# Side-chain replacements in a nanobody against an Algiphilus DUF2505 protein

The nanobody covers a surface of the Algiphilus DUF2505 domain-containing protein where a helical stretch, bearing both hydrophobic and charged residues, runs beside a strand and its adjoining loop. All structures and outcomes here are model-based predictions, untested by experiment.

Target sequence: MKHSMQSRYPASKAVVLRMFADRAFHERKLTHMGIESFEVLEHSAEDGRFRIKVARDVPVNLPGLKKASGSSRVVHTEDWDLEAGTAAISAEPKGMPLEMWCDARIVDDGDDACVVHYDWEIKASVPVVGRKLEKFVASDMESRAADEVKAGCRFLDDYR

Starting binder: QVQLQQSGGGLVQAGGSLRLSCAASGRGFEGKNMGWFRQAPGKEREFVGGITALDGSTTYADSVRGRFTISRDDAKATVYLQMNSLKPEDTAVYYCATAPFYLPVTERRYYKIWGQGTQVTVSS

Co-folded model of the target and the binder:
Amino acid sequence: MKHSMQSRYPASKAVVLRMFADRAFHERKLTHMGIESFEVLEHSAEDGRFRIKVARDVPVNLPGLKKASGSSRVVHTEDWDLEAGTAAISAEPKGMPLEMWCDARIVDDGDDACVVHYDWEIKASVPVVGRKLEKFVASDMESRAADEVKAGCRFLDDYR
Amino acid sequence: QVQLQQSGGGLVQAGGSLRLSCAASGRGFEGKNMGWFRQAPGKEREFVGGITALDGSTTYADSVRGRFTISRDDAKATVYLQMNSLKPEDTAVYYCATAPFYLPVTERRYYKIWGQGTQVTVSS
């Protein structure tokens, strides 16, 4: 399932990229959103590229998917080309029949704002319920989008 | 953003029945687990029951099992709580709430969006 989203930030592309390319920002955002148990597995910032890989444990209850129920380790990866303002993003819930990847790009919207375009692909490899699961994942991303932008904006002034 | 509007409460005699409704507006009702909670005066908000989005599975607190039934109508974006054989101990403000489809329905901490509450009073 393909699912496109946009997030508008009240700062230039350059400012928002500085924020996204800071490990401390990613950690502070998770804490602000109430995610207290996470681990940074990989981090690098060199040659105009920023890469981060974060794992967290999420309690999962999917009654029709017994193997997916319990604690699932979710691995989130971002790989930014800072010159191009583009990224490859993935989310991998371990043990779940679910693959999620995204191409992101940042585009200026005048001098004091930008829009981040997220082109998600969500693939559930489950008979019968897979399409419903994909739709529910997309709906969950939409319902959290405003909170994620708000969390980003909380720290944005530190990068101006 | 989803908003939840509750209706259906009131005063009823012990042994009576009430049906509570929780109507969602805005985007995001599809793919949400729904829960019912209640809060009696001077007590913490407690779980009453929940219904999953994925397969409609229901879970109930022991105190209401066999007397209360949760259902959902996705076409109307509404969840219902049918309360039968009501007891004075069921007197409380009842709340509906939404949680992500992949989280347990029984855990209050996972419910982010809450209805305004409706009073249920059961007289002896």

Numbering is sequential along each chain, not an antibody scheme. Initially, binder Glu30 and Lys32 in CDR1 form salt bridges with target Lys135 and Asp140. Binder Leu54 in CDR2 and Phe101 in CDR3 both rest against target Phe136, while binder residues 102–104 follow target residues 58–61.

Every replacement is in the binder. Each variant is compared with the parent sequence, the best design up to that point.

## 1. p.Glu30Leu and p.Phe101Val

Two changes are made to the binder, p.Glu30Leu and p.Phe101Val, and the predicted outcome is a large decline in binding. No reliable pose emerges. The parent's Phe101 lies among target Leu62, Leu133, Phe136 and Val137, a patch valine is probably too short to fill. Leucine also cannot keep Glu30's salt bridge. The parent sequence stays.

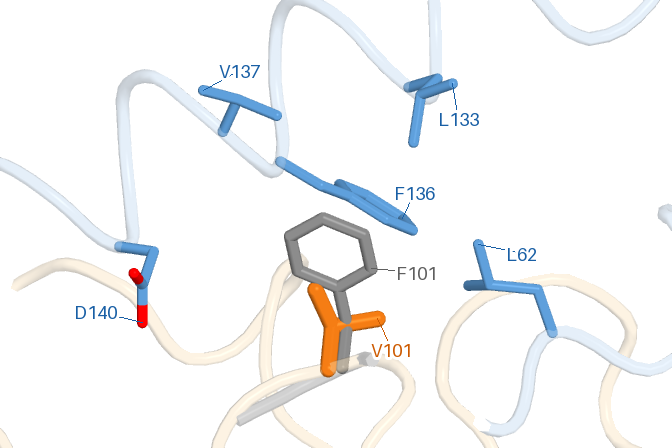
p.Phe101Val laid onto the parent's pose near target Leu62, Leu133, Phe136 and Val137, with the old side chain gray, the new orange and target residues blue. Throughout, dashed lines are the polar contacts of just the one model drawn; some don't hold up in repeat predictions, and the text doesn't count them.

## 2. p.Glu30Leu, p.Asp55Ser and p.Lys112Arg

Note on p.Glu30Leu, p.Asp55Ser and p.Lys112Arg: predicted binding stays about level. Binder Leu30 trades the salt bridge to target Lys135 for packing against Phe136, keeping its backbone hydrogen bond to Ser139. The other two positions make little or no contact. Leu30 is tolerated here, which points to Val101 as the previous variant's likelier problem. Nothing is adopted.

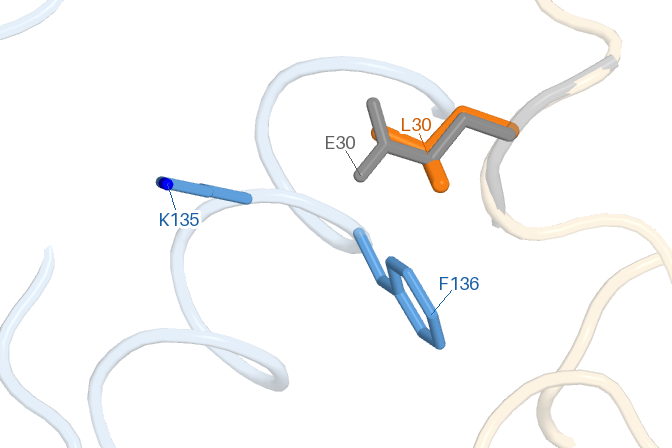
p.Glu30Leu beside target Lys135 and Phe136.

## 3. p.Gly31His, p.Lys32Asp and p.Thr52Asn

Here is the call for p.Gly31His, p.Lys32Asp and p.Thr52Asn: predicted binding is sharply down. The complex cannot be placed with confidence. Binder Lys32 pairs with target Asp140 in the parent, so aspartate there may be repelled. Added bulk at 31, or disturbing Thr52's contact with target Pro63, could also contribute. The parent stands.

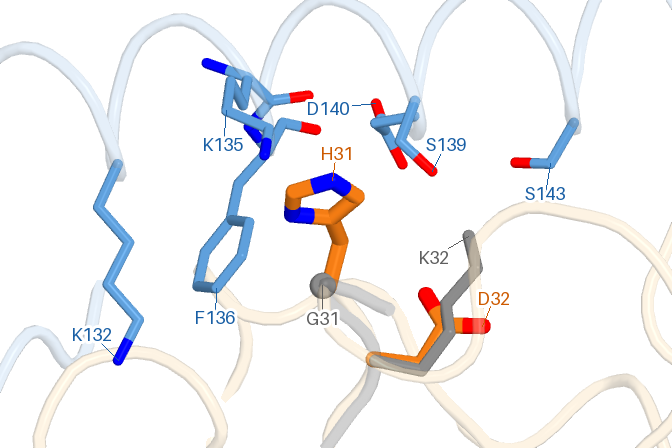
p.Gly31His and p.Lys32Asp laid onto the parent's pose near target Phe136, Asp140 and Ser143.

## 4. p.Gly28Ile, p.Tyr102Phe and p.Val105Ile

The p.Gly28Ile, p.Tyr102Phe, p.Val105Ile mutant looks like a wash in the model. Binder Phe102 preserves both the packing against target Val58 and the backbone hydrogen bond with Asn61, suggesting that the tyrosine hydroxyl is dispensable. Neither isoleucine finds a substantial contact, and the parent is retained.

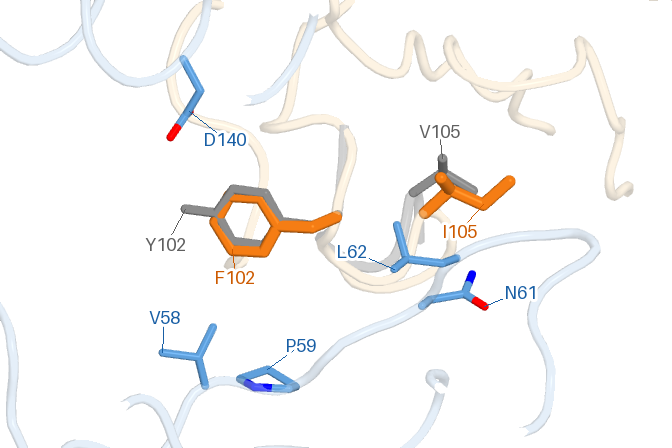
p.Tyr102Phe and p.Val105Ile near target Val58, Pro59 and Asn61.

## 5. p.Phe101Trp and p.Tyr102Phe

With p.Phe101Trp and p.Tyr102Phe, the modelled association with the target seems to deteriorate. Binder Trp101 covers the same hydrophobic patch and adds a hydrogen bond to target Asp140. However, binder residues 30, 32 and 54 lose hydrogen bonds to the helix, and residue 102 leaves target Val58. Since Phe102 is tolerated in variant 4, the larger ring at 101 may be shifting its neighbors. Both replacements are dropped.

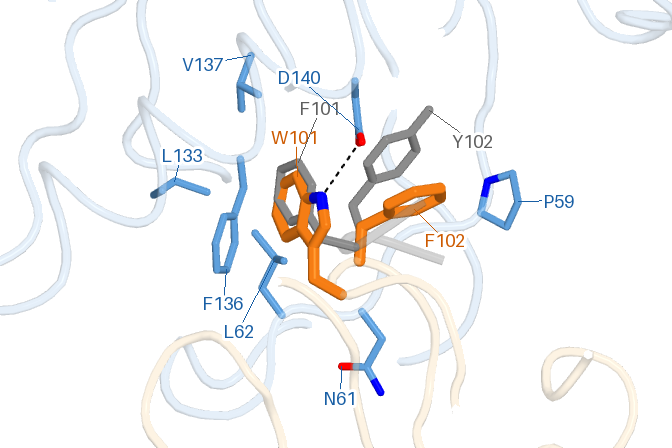
p.Phe101Trp and p.Tyr102Phe near target Asn61, Leu62, Phe136 and Asp140.

## 6. p.Arg27Lys and p.Leu54Trp

The replacements p.Arg27Lys and p.Leu54Trp bring a large predicted improvement in binding. Where binder Leu54 packs against target Lys132 and Phe136, tryptophan also reaches Leu62, Leu65, Val129 and Leu133, and keeps the backbone hydrogen bond to Lys132. Its broad ring spans the hydrophobic surface between loop and helix. That probably explains the gain, as residue 27 has no stable contact before or after. This becomes the parent sequence.

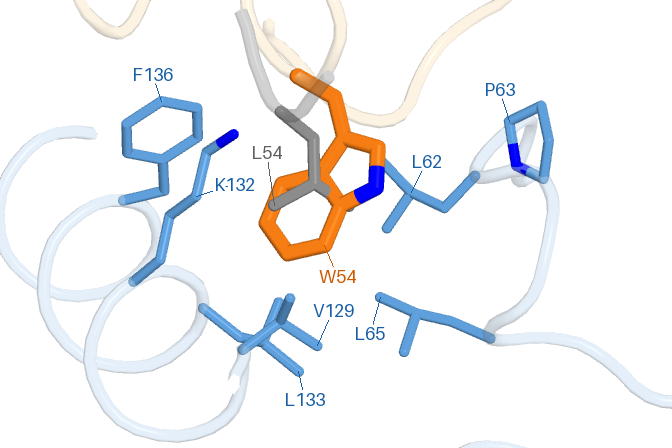
p.Leu54Trp among target Leu62, Leu65, Val129, Lys132, Leu133 and Phe136.

## 7. p.Gly31Ala, p.Phe101Tyr and p.Tyr102Val

Note on p.Gly31Ala, p.Phe101Tyr and p.Tyr102Val: computed binding goes down steeply. Binder Ala31 gains helix contacts, but Tyr101 loses target Leu133 and Val137, and Val102 loses Val58. A hydroxyl may sit poorly in the hydrophobic patch, though the shortened residue 102 could share responsibility. The parent is unchanged.

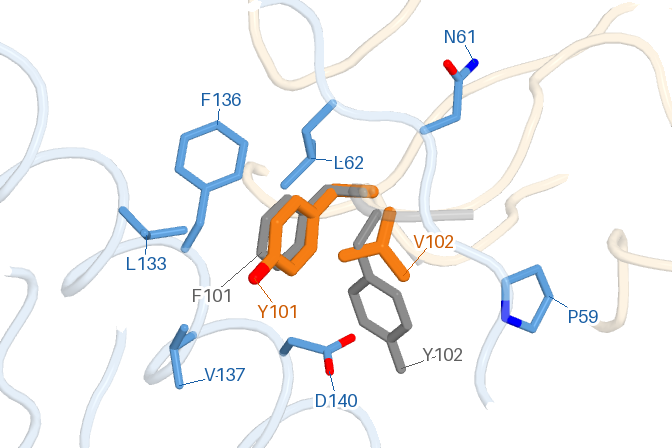
p.Phe101Tyr and p.Tyr102Val near target Asn61, Leu62, Leu133 and Val137.

## 8. p.Gly31Arg, p.Ala99Ile, p.Pro100Ser and p.Leu103Ile

For p.Gly31Arg, p.Ala99Ile, p.Pro100Ser and p.Leu103Ile, the call is that predicted binding is up. Binder Arg31 lays its long side chain against target Lys135, Phe136 and Ser139, where glycine only grazes Phe136. Binder Ser100 offers target Asp140 a hydrogen bond that proline cannot donate. Binder Ile103 stays on target Pro59, and Ile99 makes no lasting contact. No single replacement can be credited, and all four enter the parent sequence.

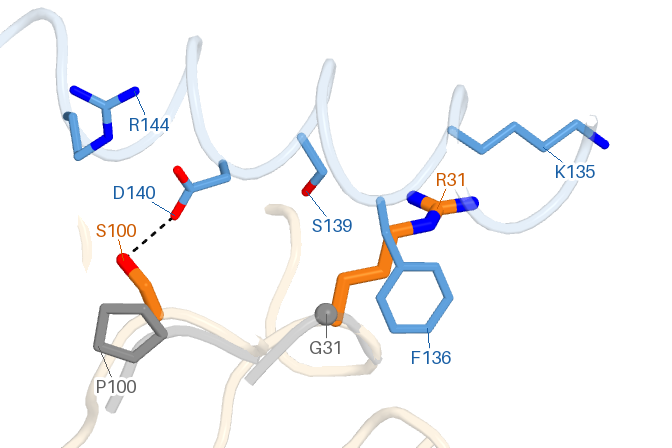
p.Gly31Arg and p.Pro100Ser beside target Lys135, Phe136, Ser139 and Asp140.

## 9. p.Arg31Asn, p.Phe101Trp and p.Pro104Ala

The p.Arg31Asn, p.Phe101Trp, p.Pro104Ala mutant looks like a big step backward in the predictions. Binder Asn31 hydrogen-bonds to target Ser139 but gives up Lys135 and Phe136, while Ala104 loses Pro59 and Val60. Binder Trp101 reaches nothing new, and Ser100 loses its bond to target Asp140. Thinner packing on both helix and strand is a plausible cause. The parent stays.

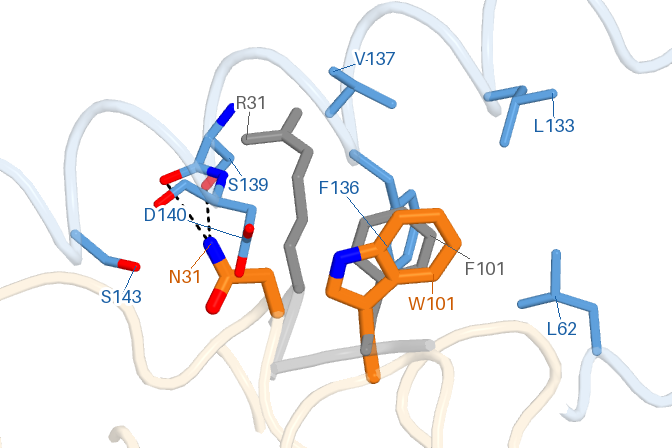
p.Phe101Trp and p.Arg31Asn near target Phe136, Ser139 and Asp140.

## 10. p.Arg31Leu and p.Ser100Gly

With p.Arg31Leu and p.Ser100Gly, the predicted association deteriorates greatly. Binder Leu31 touches the same target residues as arginine, whereas Gly100 loses the hydrogen bond to target Asp140. That loss, with glycine's added flexibility, may be responsible, although removing arginine's charge could matter too. Neither is kept.

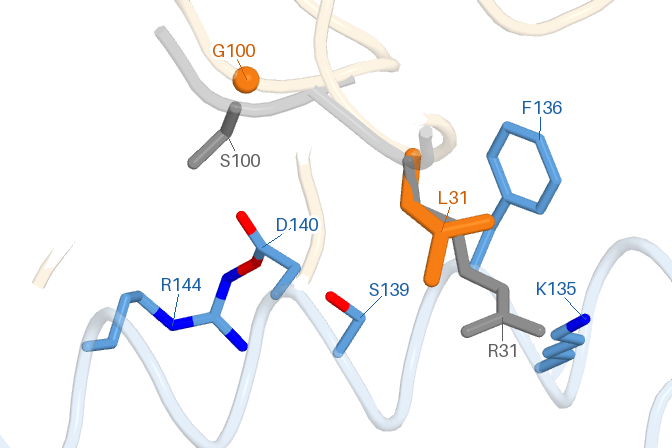
p.Arg31Leu and p.Ser100Gly beside target Lys135, Phe136, Ser139 and Asp140.

## 11. p.Arg109Gln and p.Lys112Asn

The CDR3 changes p.Arg109Gln and p.Lys112Asn leave predicted binding about the same. Binder residue 109 loses its salt bridge with target Glu36, and residue 112 switches its hydrogen bond from the target's Met33 backbone to Asp147. These polar contacts appear negotiable, perhaps because water competes for them. The parent carries on.

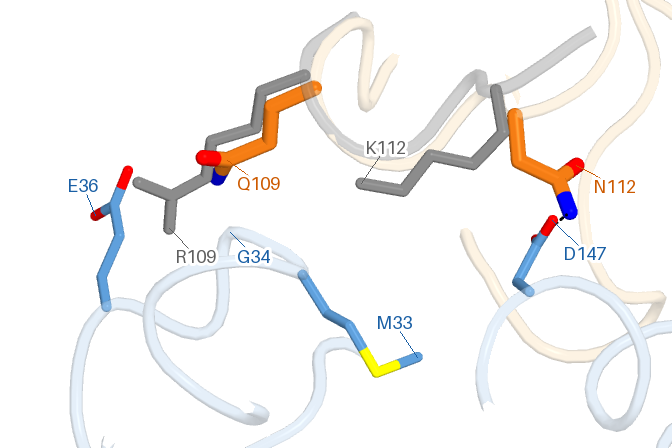
p.Lys112Asn and p.Arg109Gln near target Met33, Glu36 and Asp147.

## 12. p.Asp55Tyr, p.Phe101Tyr, p.Tyr102Phe and p.Tyr110Ile

Note on p.Asp55Tyr, p.Phe101Tyr, p.Tyr102Phe and p.Tyr110Ile: predicted binding falls a long way. With no dependable pose, the cause is uncertain. Binder residue 101 again carries a hydroxyl, residue 110 loses the ring that rests on target Pro59, and residue 55 adds bulk near target Pro63. All are discarded.

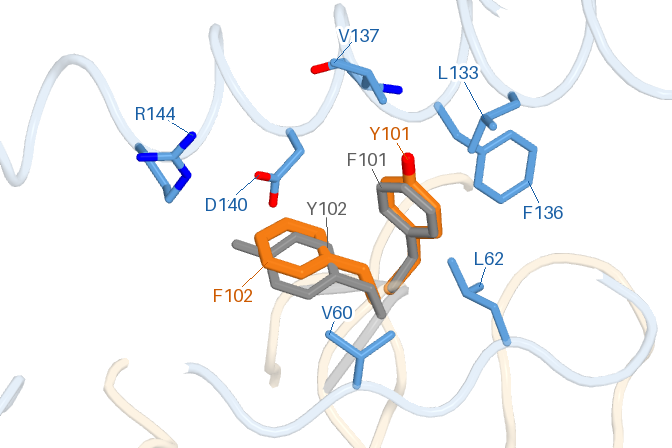
p.Phe101Tyr and p.Tyr102Phe laid onto the parent's pose near target Val60, Leu62 and Phe136.

## 13. p.Trp54Leu and p.Ile103Tyr

The call for p.Trp54Leu and p.Ile103Tyr is that modelled binding is far down. Binder Leu54 picks up target Pro63 but loses Leu62 and Leu65, while Tyr103 still meets Pro59. Binder Phe101 also loses target Leu62, and Ser100 its hydrogen bond. Alongside variant 6, this suggests that tryptophan's reach supports the wider interface. The parent is kept.

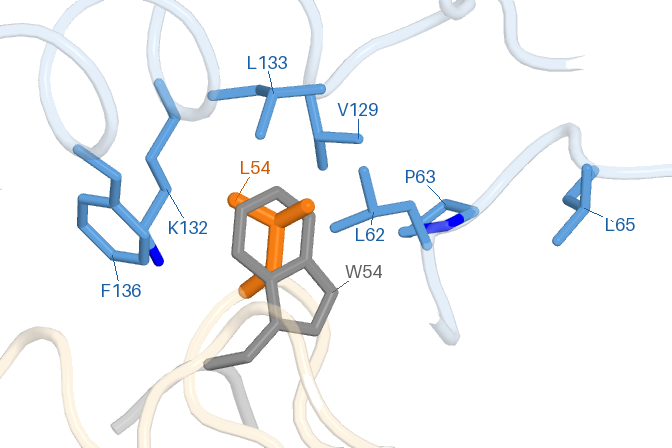
p.Trp54Leu among target Leu62, Pro63, Leu65 and Phe136.

## 14. p.Gly28Arg and p.Ala53Leu

The p.Gly28Arg, p.Ala53Leu mutant looks like a major predicted setback. No convincing pose is found. The parent's small residues only brush target Ser139 and Phe136, respectively, so larger ones may crowd the helix. Position 28 accepts isoleucine in variant 4, which casts suspicion on Leu53 or arginine's charge. Neither goes forward.

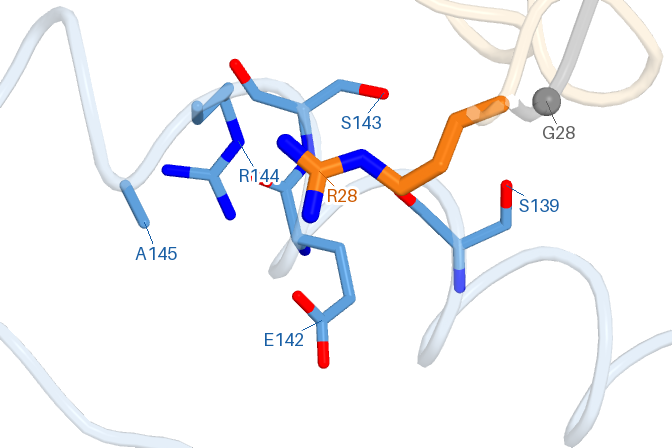
p.Gly28Arg laid onto the parent's pose near target Ser139, Glu142 and Ser143.

## 15. p.Phe101Asn and p.Tyr110Val

With p.Phe101Asn and p.Tyr110Val, the computed association weakens severely. The pose is too uncertain to read. Small, polar asparagine probably cannot substitute for phenylalanine in the target's hydrophobic patch, and valine removes the ring beside target Pro59. The parent remains.

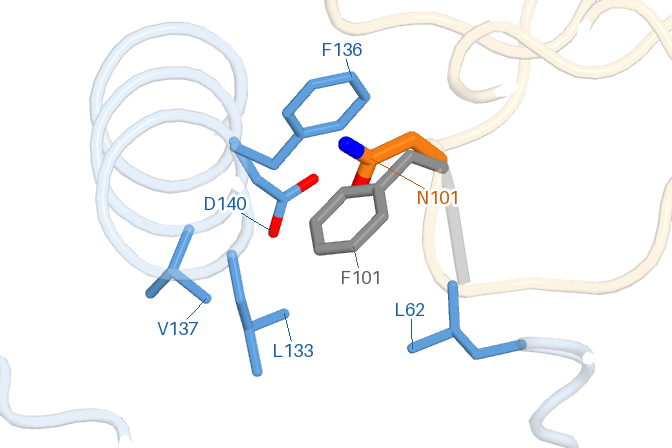
p.Phe101Asn laid onto the parent's pose near target Leu62, Leu133, Phe136 and Val137.

## 16. p.Phe29Ile, p.Lys32Ala and p.Arg108Glu

The binder receives p.Phe29Ile, p.Lys32Ala and p.Arg108Glu, and the predicted outcome is an improvement. Binder Ala32 gives up the hydrogen bond to target Ser143, Ile29 only skims that residue, and Glu108 has no stable partner. Elsewhere, binder Val2 and Lys27 engage target Ser143, Lys27 meets Glu142, and Ile103 leaves Pro59. CDR1 may be resettling, since the replaced residues' own contacts do not explain the gain. All three are adopted.

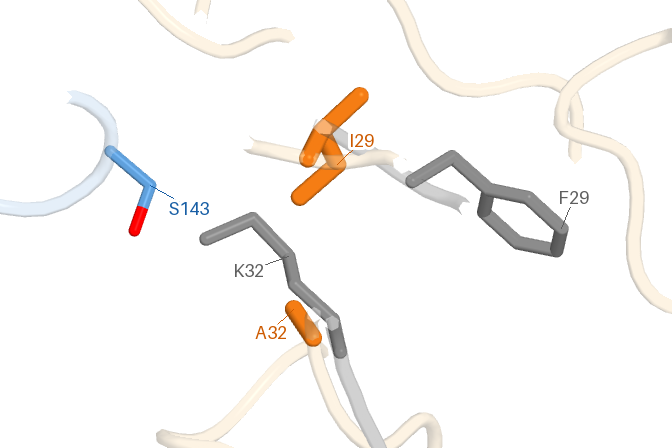
p.Lys32Ala and p.Phe29Ile near target Ser143.

## What this target favors

Variant 16 is the best design overall, combining its replacements with those of variants 6 and 8. Its modelled interface is confident, and it is predicted to bind far better than the starting nanobody.

Final binder: QVQLQQSGGGLVQAGGSLRLSCAASGKGIERANMGWFRQAPGKEREFVGGITAWDGSTTYADSVRGRFTISRDDAKATVYLQMNSLKPEDTAVYYCATISFYIPVTEERYYKIWGQGTQVTVSS

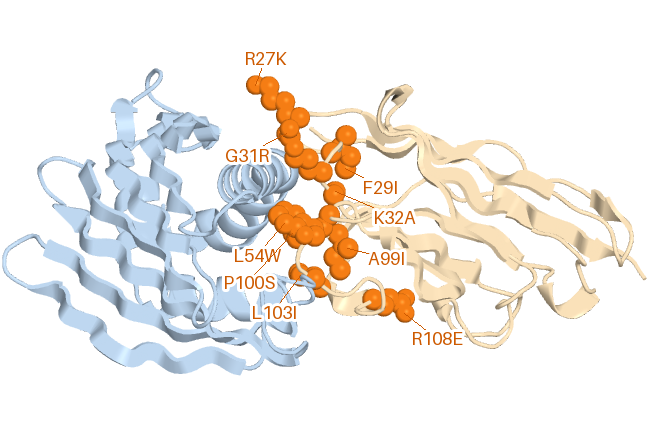
The final complex, target pale blue and binder pale orange, with side chains that differ from the start as orange spheres.

The predictions favor two aromatic binder residues on the hydrophobic surface around target Leu62, Leu133 and Phe136: a broad tryptophan at 54 and a phenylalanine at 101. Every variant replacing Phe101, whether with something smaller, larger or more polar, fares worse, though always alongside other changes.

Along the target helix, they favor arginine at binder position 31 and a small hydrogen-bond donor, serine, at 100 facing target Asp140. Along the strand, they favor keeping an aromatic residue at binder position 102, with its backbone bond to target Asn61, and Pro104 and Tyr110 against target Pro59.

The salt bridges from binder positions 30, 32 and 109 appear expendable. The predictions argue for avoiding leucine at 54 and glycine at 100 and, more tentatively, aspartate at 32 and extra bulk at 53.